# Nanobody variants against 2-oxo-4-hydroxy-4-carboxy-5-ureidoimidazoline decarboxylase

The target is 2-oxo-4-hydroxy-4-carboxy-5-ureidoimidazoline decarboxylase from unclassified Chloroflexota.

Target sequence: MLSPGRAGPGDRHRREIPRAAPRHSVRCDELPGIVSAAARDDLAAIFERAPALAERVSGSDTASIVASARSELARMTEAERIAVLNAHPRIGADPASLSALSRREQGDAAETTTLGELATLNDEYERRFGFRFVVFVASRSKAEIVPVLRERLRRTREQELTSGIEEFLGIARDRLQRSGR

Starting nanobody and first template, numbered sequentially along the chain: EVQLVESGGGLVQAGGSLRLFCAASGFTFSRSDFAWLRQAPGKRREWVAYINRFSVASYADSVRDRFTISRDNAKNTVSLQMNSLKPEDTAIYFCAAIEEPDDSEYSGGGGLWHWGQGTQVTVSS

The two are predicted to dock like this:
Amino acid sequence: MLSPGRAGPGDRHRREIPRAAPRHSVRCDELPGIVSAAARDDLAAIFERAPALAERVSGSDTASIVASARSELARMTEAERIAVLNAHPRIGADPASLSALSRREQGDAAETTTLGELATLNDEYERRFGFRFVVFVASRSKAEIVPVLRERLRRTREQELTSGIEEFLGIARDRLQRSGR
Amino acid sequence: EVQLVESGGGLVQAGGSLRLFCAASGFTFSRSDFAWLRQAPGKRREWVAYINRFSVASYADSVRDRFTISRDNAKNTVSLQMNSLKPEDTAIYFCAAIEEPDDSEYSGGGGLWHWGQGTQVTVSS
């Protein structure tokens, strides 16, 4: 195992190990409307490699791809939609995060308090609803997301499953637009 | 090395019960979510049950009230109790895990899913 100590995403150990089990991703030639391996890999990344989604999605532009994804999500079971939501990292990840620490060194003490609040609220959300809080942040700060999360904690589980899926699609739409689709 | 090993599959008559187990190692079990999936011949793989790190469970409609997913953080195992089995429950059952990054400052790939080899369940009519 390589020793830690390099800055950047590659020096944190994700517990990602090759498995002998069947692959859970779909090859490019199995995606309707997707004609190249690069396009298929890009599509999987856009959806945070959420299980079984990129393999079922079709389309060649942002609107058609998002509509296809919405249709596939509507046909999924609850367990499948939860797996999709849980593909996203938690907003305001652990303050021990290198990216969070470097931003905190440049910012004020309010950002540290905000990260603590988000961590507590994320746990509350997941304990109550059984799935991850997903939000398309857009141009908002993490501090502006705190009241959003508090308000969504007041909703029903069914409302939040719906909201989470719509926010997931919002993130995917933004990523597609940035990739020139 | 991440490993998920399923066991407990077999042949059972309709109306019977089985309990599947998934032994997990190589990652922080208590911070992970788990699922059971199944794939019948000629069908797409479907998600059957899900359990998060707080033991909150969710189920596909087809198995609701018949199947129970559970986890034992002390033994690093996930189980699926399957009652009132029907021939349409015949499938290979897979355990899957999604890891919460332990101390990630960046998790650009989101959660990761790991898969077991599967265990065969056959329900005879």

Every structure and binding outcome described here is computed rather than measured.

## 1. E100D and S107Y

Is it correct to say that a design with E100D and S107Y, both in CDR3, is predicted to outperform the template?

Result: It is; predicted binding improves, and this design becomes the template. The binder's E100 rests against target R90 and forms a salt bridge with target R132, whereas the shorter D100 pairs with both arginines. Binder position 107 trades a glancing contact with target P89 for one with S97. The binder also shifts and gains packing elsewhere, and neither change can be credited alone.

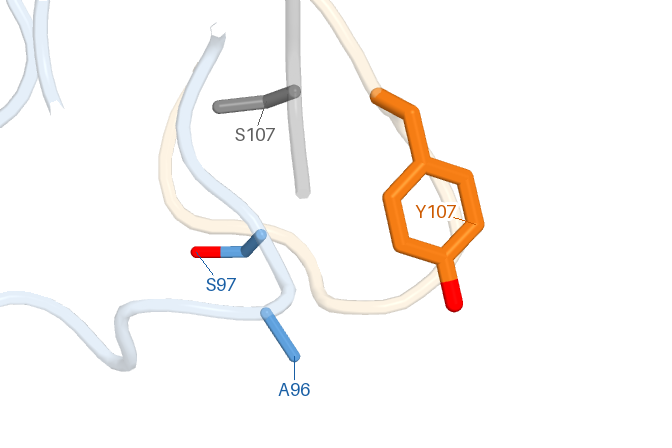
S107Y near target A96 and S97, with the old binder laid onto the new pose, the old side chain gray, the new one orange and target residues blue. Dashes in these pictures mark polar contacts in a single prediction; a bond that most other predictions lack is treated as absent in the text.

## 2. Y50E

Is the design with Y50E, in CDR2, expected to bind more tightly than the template?

Result: No; predicted binding is far weaker, and Y50 stays. This tyrosine lies against the target's helical A79, I82 and A83 and hydrogen-bonds to its N86. With glutamate, the binder cannot be placed reliably. A charged side chain is probably a poor substitute for an aromatic ring on this largely nonpolar patch.

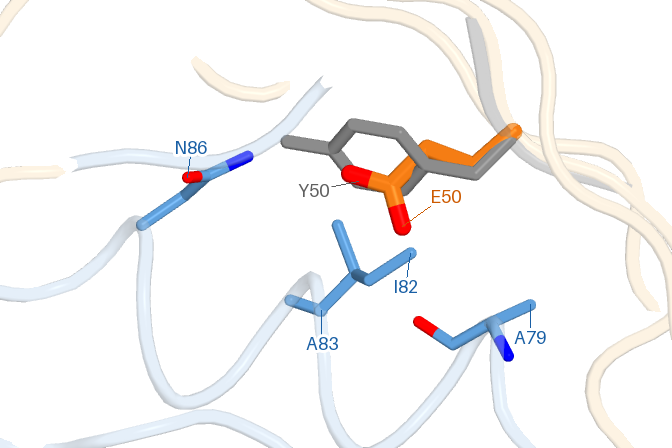
Y50E laid onto the template's pose, with target A79, I82, A83 and N86.

## 3. D100E and W113T

What is the verdict on the CDR3 pair D100E and W113T: a help, a hindrance or neither?

Result: A predicted hindrance, so the template stands. The binder's D100 has salt bridges to target R90 and R132, while E100 only grazes R90. Binder W113 covers target P51, but the small threonine finds no lasting partner, and the pose moves. Lost charge pairing, lost aromatic packing or both could be responsible.

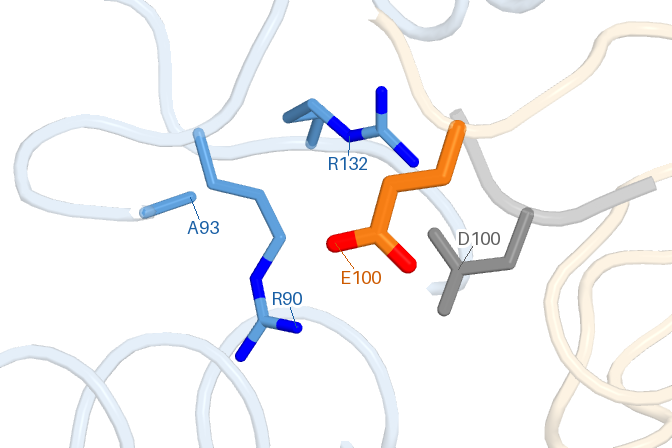
D100E with target R90, A93 and R132.

## 4. F54W

Would F54W, in CDR2, be predicted to mature affinity?

Result: Yes, modelled affinity rises, and W54 joins the template. Both rings sit against target D123, E126 and R127, so the larger indole may simply cover this helical surface better. Elsewhere, binder R44 gains a salt bridge to target E72, and binder E46 and W47 meet target T77 and A79, respectively. The design improves despite losing some CDR3 contacts, including the bridge from its D100 to target R90.

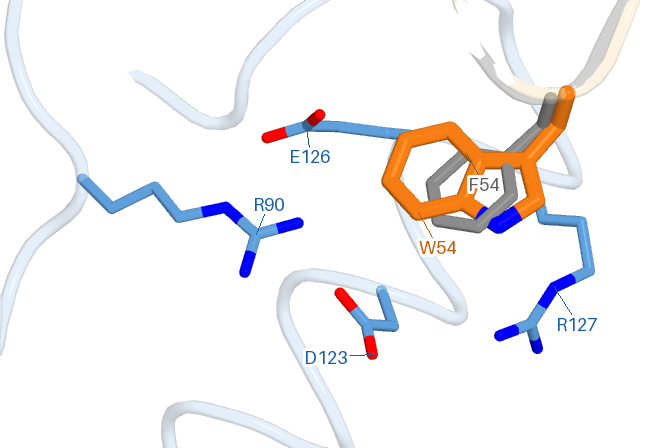
F54W with target R90, D123, E126 and R127.

## 5. N52W

Would N52W, in CDR2, hurt how this binder sticks to the target?

Result: Yes, it is predicted to hurt badly, and N52 stays. The asparagine hydrogen-bonds to the backbone of target E126 and sits against target G130. Tryptophan touches both, along with target N86, F131 and R132, but lacks that bond. The pose changes, and binder E46 and W47 lose contacts with target T77. A small polar residue appears to fit here better than a bulky one with wider reach.

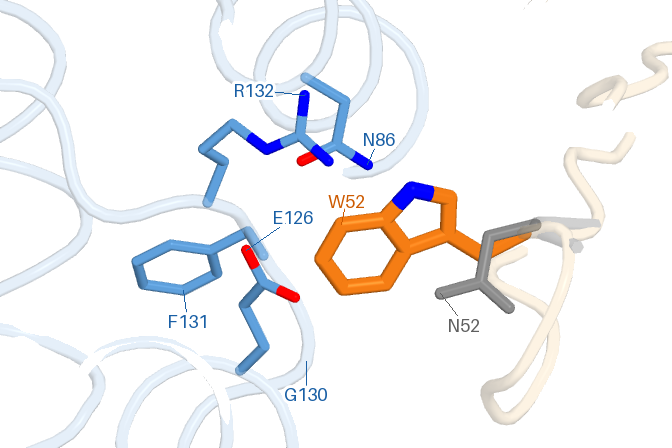
N52W with target N86, E126, G130, F131 and R132, the old binder laid onto the new pose.

## 6. Y59I

Is it correct to say that the design with Y59I, in CDR2, is predicted to outperform the template?

Result: It is not; predicted performance is on par, and the template keeps Y59. The tyrosine only brushes target E78 and A79, and isoleucine brushes E78 alone. The neighboring binder residue S58 gains packing and a hydrogen bond with target E78, without evident benefit. Position 59 seems peripheral enough to tolerate this swap.

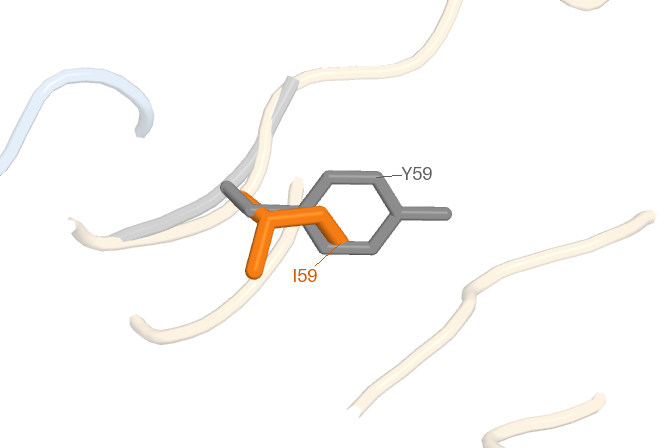
Y59I, with no target residue close enough to be drawn.

## 7. V56W

Is the design with V56W, in CDR2, expected to hold the target more tightly than the template does?

Result: No; computed binding is much weaker, and the change is dropped. The binder's V56 nestles against target G130, a loop residue with no side chain. The tryptophan design yields no dependable pose, so its contacts are unknown. There is probably too little room for an indole so near the target's backbone.

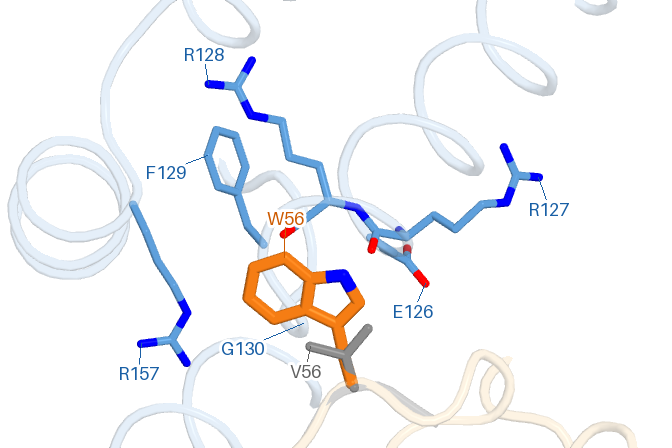
V56W laid onto the template's pose, with target E126, R127, R128, F129, G130 and R157.

## 8. G110I

Is G110I, in CDR3, a help, a hindrance or neither for binding?

Result: A large predicted hindrance, so G110 remains. The glycine only skims target A87, and isoleucine makes no consistent contact. The binder shifts, losing the packing of its E46 on target T77 and its W47 on target P51. Glycine may permit a turn or close approach that a branched side chain prevents.

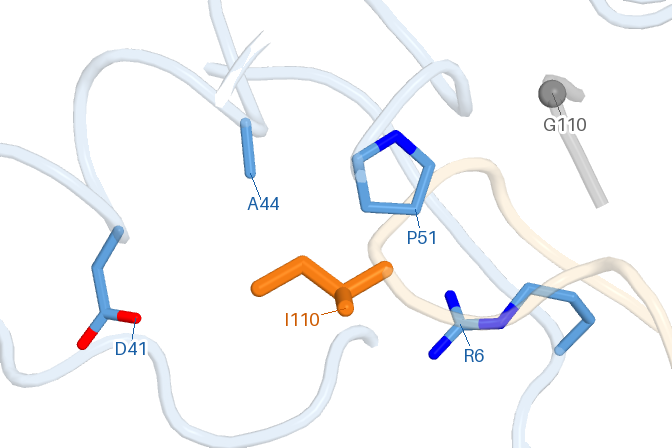
G110I with target R6, D41, A44 and P51, the old binder laid onto the new pose.

## 9. D33G and N52S

Would D33G in CDR1, together with N52S in CDR2, be predicted to mature affinity?

Result: No, the pair sharply erodes predicted affinity, and neither change is kept. In the template, binder D33 lightly touches target N86, while binder N52 bonds to the backbone of target E126 and rests on G130. The new design has no trustworthy pose. Serine may be too short for that bond, and glycine may loosen CDR1, but their effects cannot be separated.

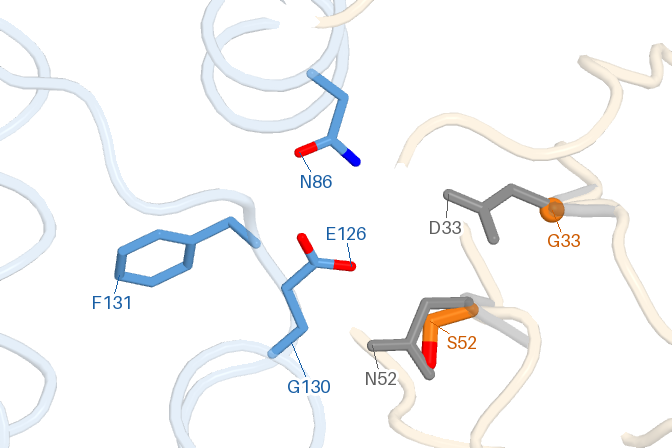
N52S and D33G laid onto the template's pose, with target N86, E126, G130 and F131.

## 10. P101D

Would P101D, in CDR3, hurt the binder's grip on the target?

Result: Yes, it is expected to hurt greatly, and P101 stays. The proline makes only faint contact with target S97 and R132. Aspartate might seem a good partner for that arginine, yet no reliable complex emerges. Proline restricts the backbone, so its likely role is to hold CDR3 in shape.

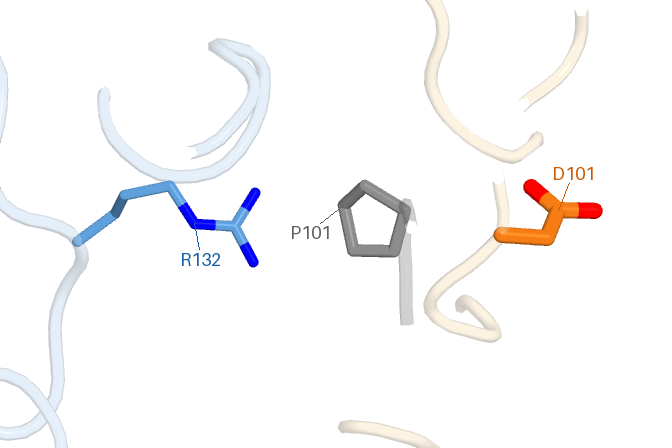
P101D laid onto the template's pose, with target R132.

## 11. I98L

Is it correct to say that the design with I98L, in CDR3, is predicted to outperform the template?

Result: It is; modelled binding is better, and L98 is carried forward. Isoleucine has no stable target contact, whereas leucine reaches the target's helical N86. In the adjusted pose, the backbone of binder G108 hydrogen-bonds to target R49, and binder S58 and W113 settle against target E78 and A83, respectively. Moving the side chain's branch one carbon outward may let the loop seat better.

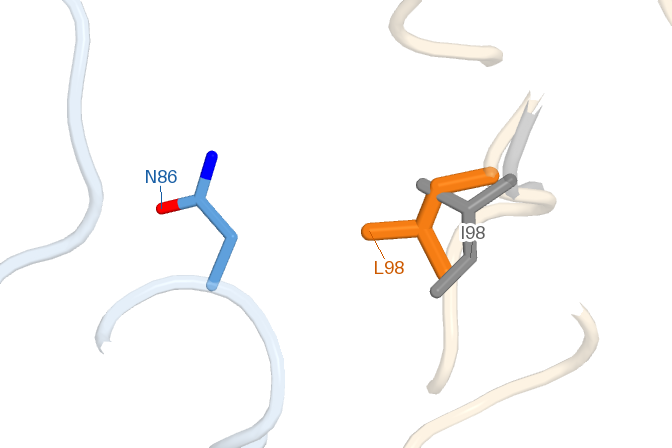
I98L with target N86, the old binder laid onto the new pose.

## 12. P101L

Is the design with P101L, in CDR3, expected to bind more tightly than the template?

Result: No; predicted binding is weaker, and the template is unchanged. Proline grazes target N86, S97 and R132, while leucine keeps no regular contact. The pose moves, breaking the backbone hydrogen bonds from binder G108 to target R49 and from binder G110 to target E48. Losses so far along the loop support a shaping role for proline.

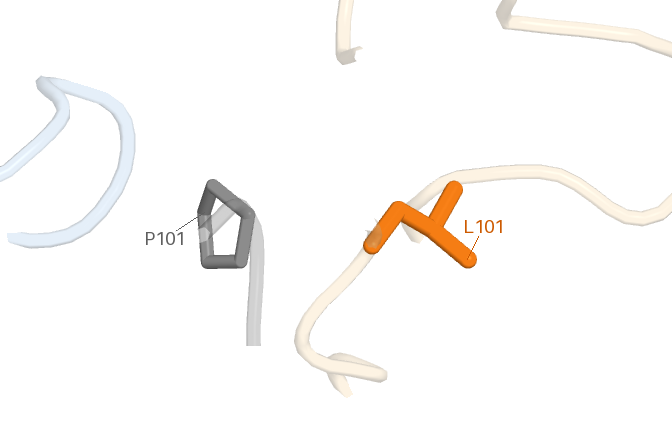
P101L, the old binder laid onto the new pose, with no target residue near enough to draw.

## 13. Y107S

What is the verdict on Y107S, which restores the starting CDR3 residue: a help, a hindrance or neither?

Result: Neither, according to the prediction, and the template keeps Y107. The tyrosine leans on target R12. In a shifted pose, serine instead meets target S97 and forms a hydrogen bond between its backbone and that of target S99, while binder W113 leaves target P51. The two arrangements appear comparable, suggesting that this template does not need the ring.

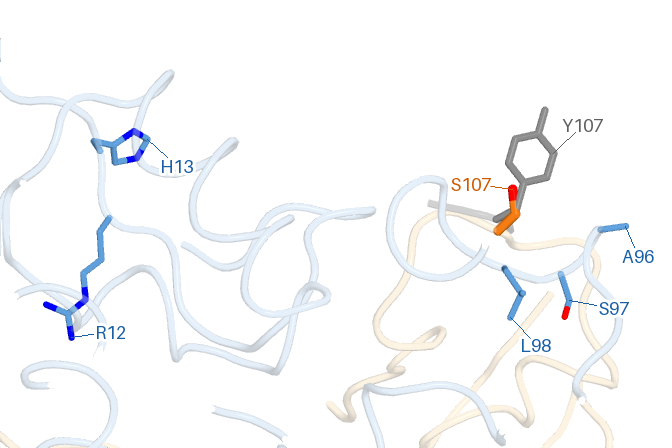
Y107S with target R12, H13, A96, S97 and L98.

## 14. S58Y

Would S58Y, in CDR2, count as an affinity-maturing change in the predictions?

Result: No, computed affinity falls steeply, and S58 stays. Serine sits against target E78 and hydrogen-bonds to target R157. Tyrosine also bonds to R157 and lies against target A79, I82 and R157, but the binder moves and its E46 and W47 lose their contacts with target T77. The ring may gain local packing at the expense of the framework's fit.

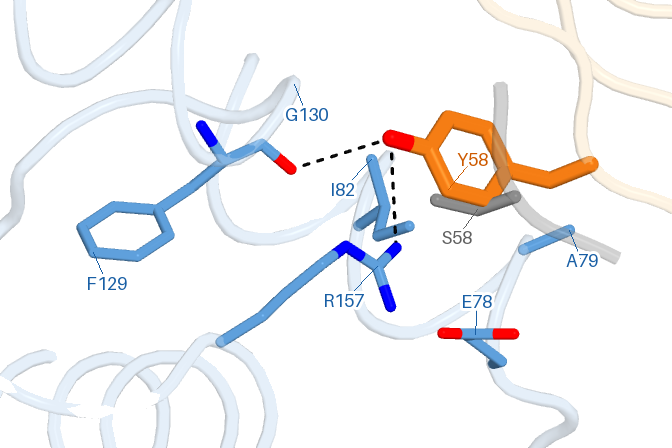
S58Y with target E78, A79, I82, F129, G130 and R157.

## 15. P101A and L112F

Would P101A and L112F, both in CDR3, hurt how this binder sticks to the target?

Result: Yes, the pair is predicted to hurt and is set aside. Alanine skims target L2 and S97, replacing proline's light contacts with target N86, S97 and R132. Binder F112 reaches target P9, where L112 has no steady partner. As the pose shifts, binder W47 and S58 lose packing on target P51 and E78, and binder G108 loses its bond to target R49. Removing proline is a plausible cause, though L112F may contribute.

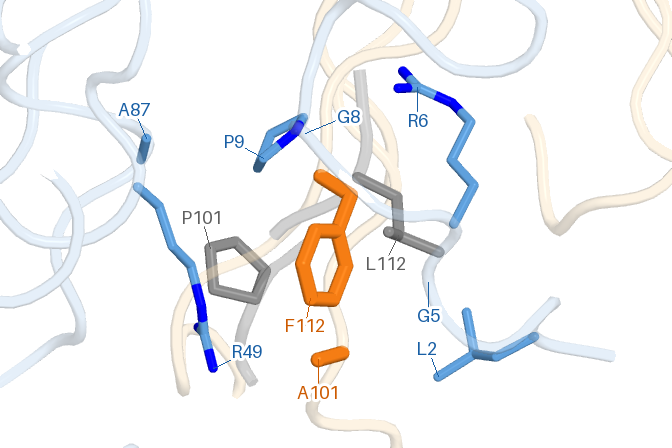
L112F and P101A with target L2, G5, R6, G8, P9, R49 and A87.

## 16. V56I

Is it correct to say that the design with V56I, in CDR2, is predicted to outperform the template?

Result: It is not; the two are on par in predicted binding, and V56 is retained. Valine and isoleucine both rest against target R127 and G130, although the pose shifts. The site apparently accepts one extra carbon without rewarding it, while tryptophan seems to exceed the available room.

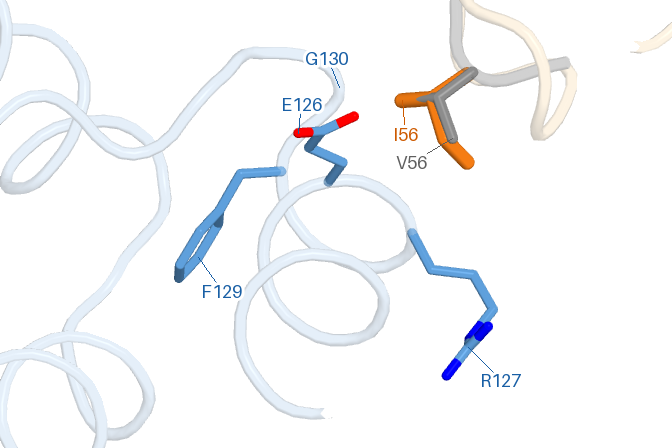
V56I with target E126, R127, F129 and G130.

## 17. P101T

Is the design with P101T, in CDR3, expected to bind the target more tightly than the template?

Result: No; modelled binding is far weaker, and proline stays. Its slight contacts with target N86, S97 and R132 give way to no persistent contact for threonine. In the altered pose, binder G108 and G110 lose their backbone bonds to target R49 and E48, and binder W113 comes off target A83. Charged, nonpolar and polar replacements all fare poorly, which points to proline's backbone constraint.

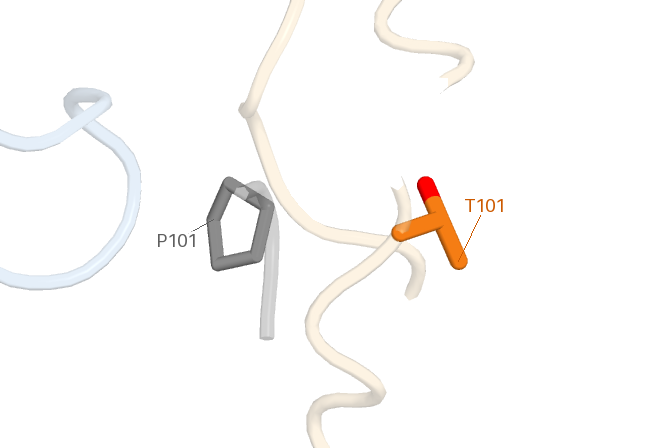
P101T, the old binder laid onto the new pose, with no target residue near enough to draw.

## The best design and what this target favors

The best design carries F54W, I98L, E100D and S107Y. It is predicted to bind far better than the starting nanobody, and its interface is modelled with confidence.

Final sequence: EVQLVESGGGLVQAGGSLRLFCAASGFTFSRSDFAWLRQAPGKRREWVAYINRWSVASYADSVRDRFTISRDNAKNTVSLQMNSLKPEDTAIYFCAALEDPDDSEYYGGGGLWHWGQGTQVTVSS

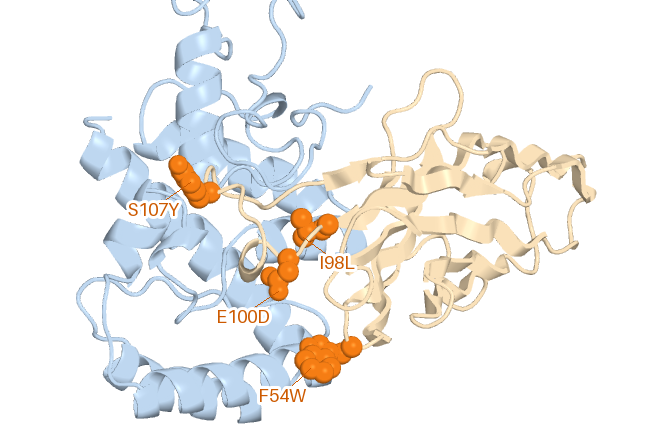
The whole final complex, with the target pale blue, the binder pale orange and the side chains that differ from the start as orange spheres.

The predictions favor aromatic and nonpolar cover for the target helix that carries A79, I82, A83 and N86. Binder W47, Y50, L98 and W113 provide it, with both tryptophans also reaching target P51, and binder Y50 and D33 hydrogen-bonding to target N86. Leucine is preferred to isoleucine at position 98. The framework contributes too: its E46 and W47 contact target T77, and its R44 and R64 form salt bridges with target E72 and E78.

In CDR2, the favored size depends on position. Tryptophan at 54 suits the target's D123, E126 and R127. Its neighbors do best when compact: asparagine at 52 for the backbone of target E126, valine or isoleucine at 56 beside target G130, and serine at 58 for target R157.

In CDR3, the predictions favor P101 and G110, probably for a loop shape that brings the binder's backbone to target E48 and R49. D100 is never tested alone, so its own value is uncertain. Serine is tolerated at binder position 107, as is isoleucine at 59 in CDR2. The changes to avoid, as predicted, are glutamate at 50, large aromatic residues at 52, 56 or 58, isoleucine at 110 and the loss of proline at 101.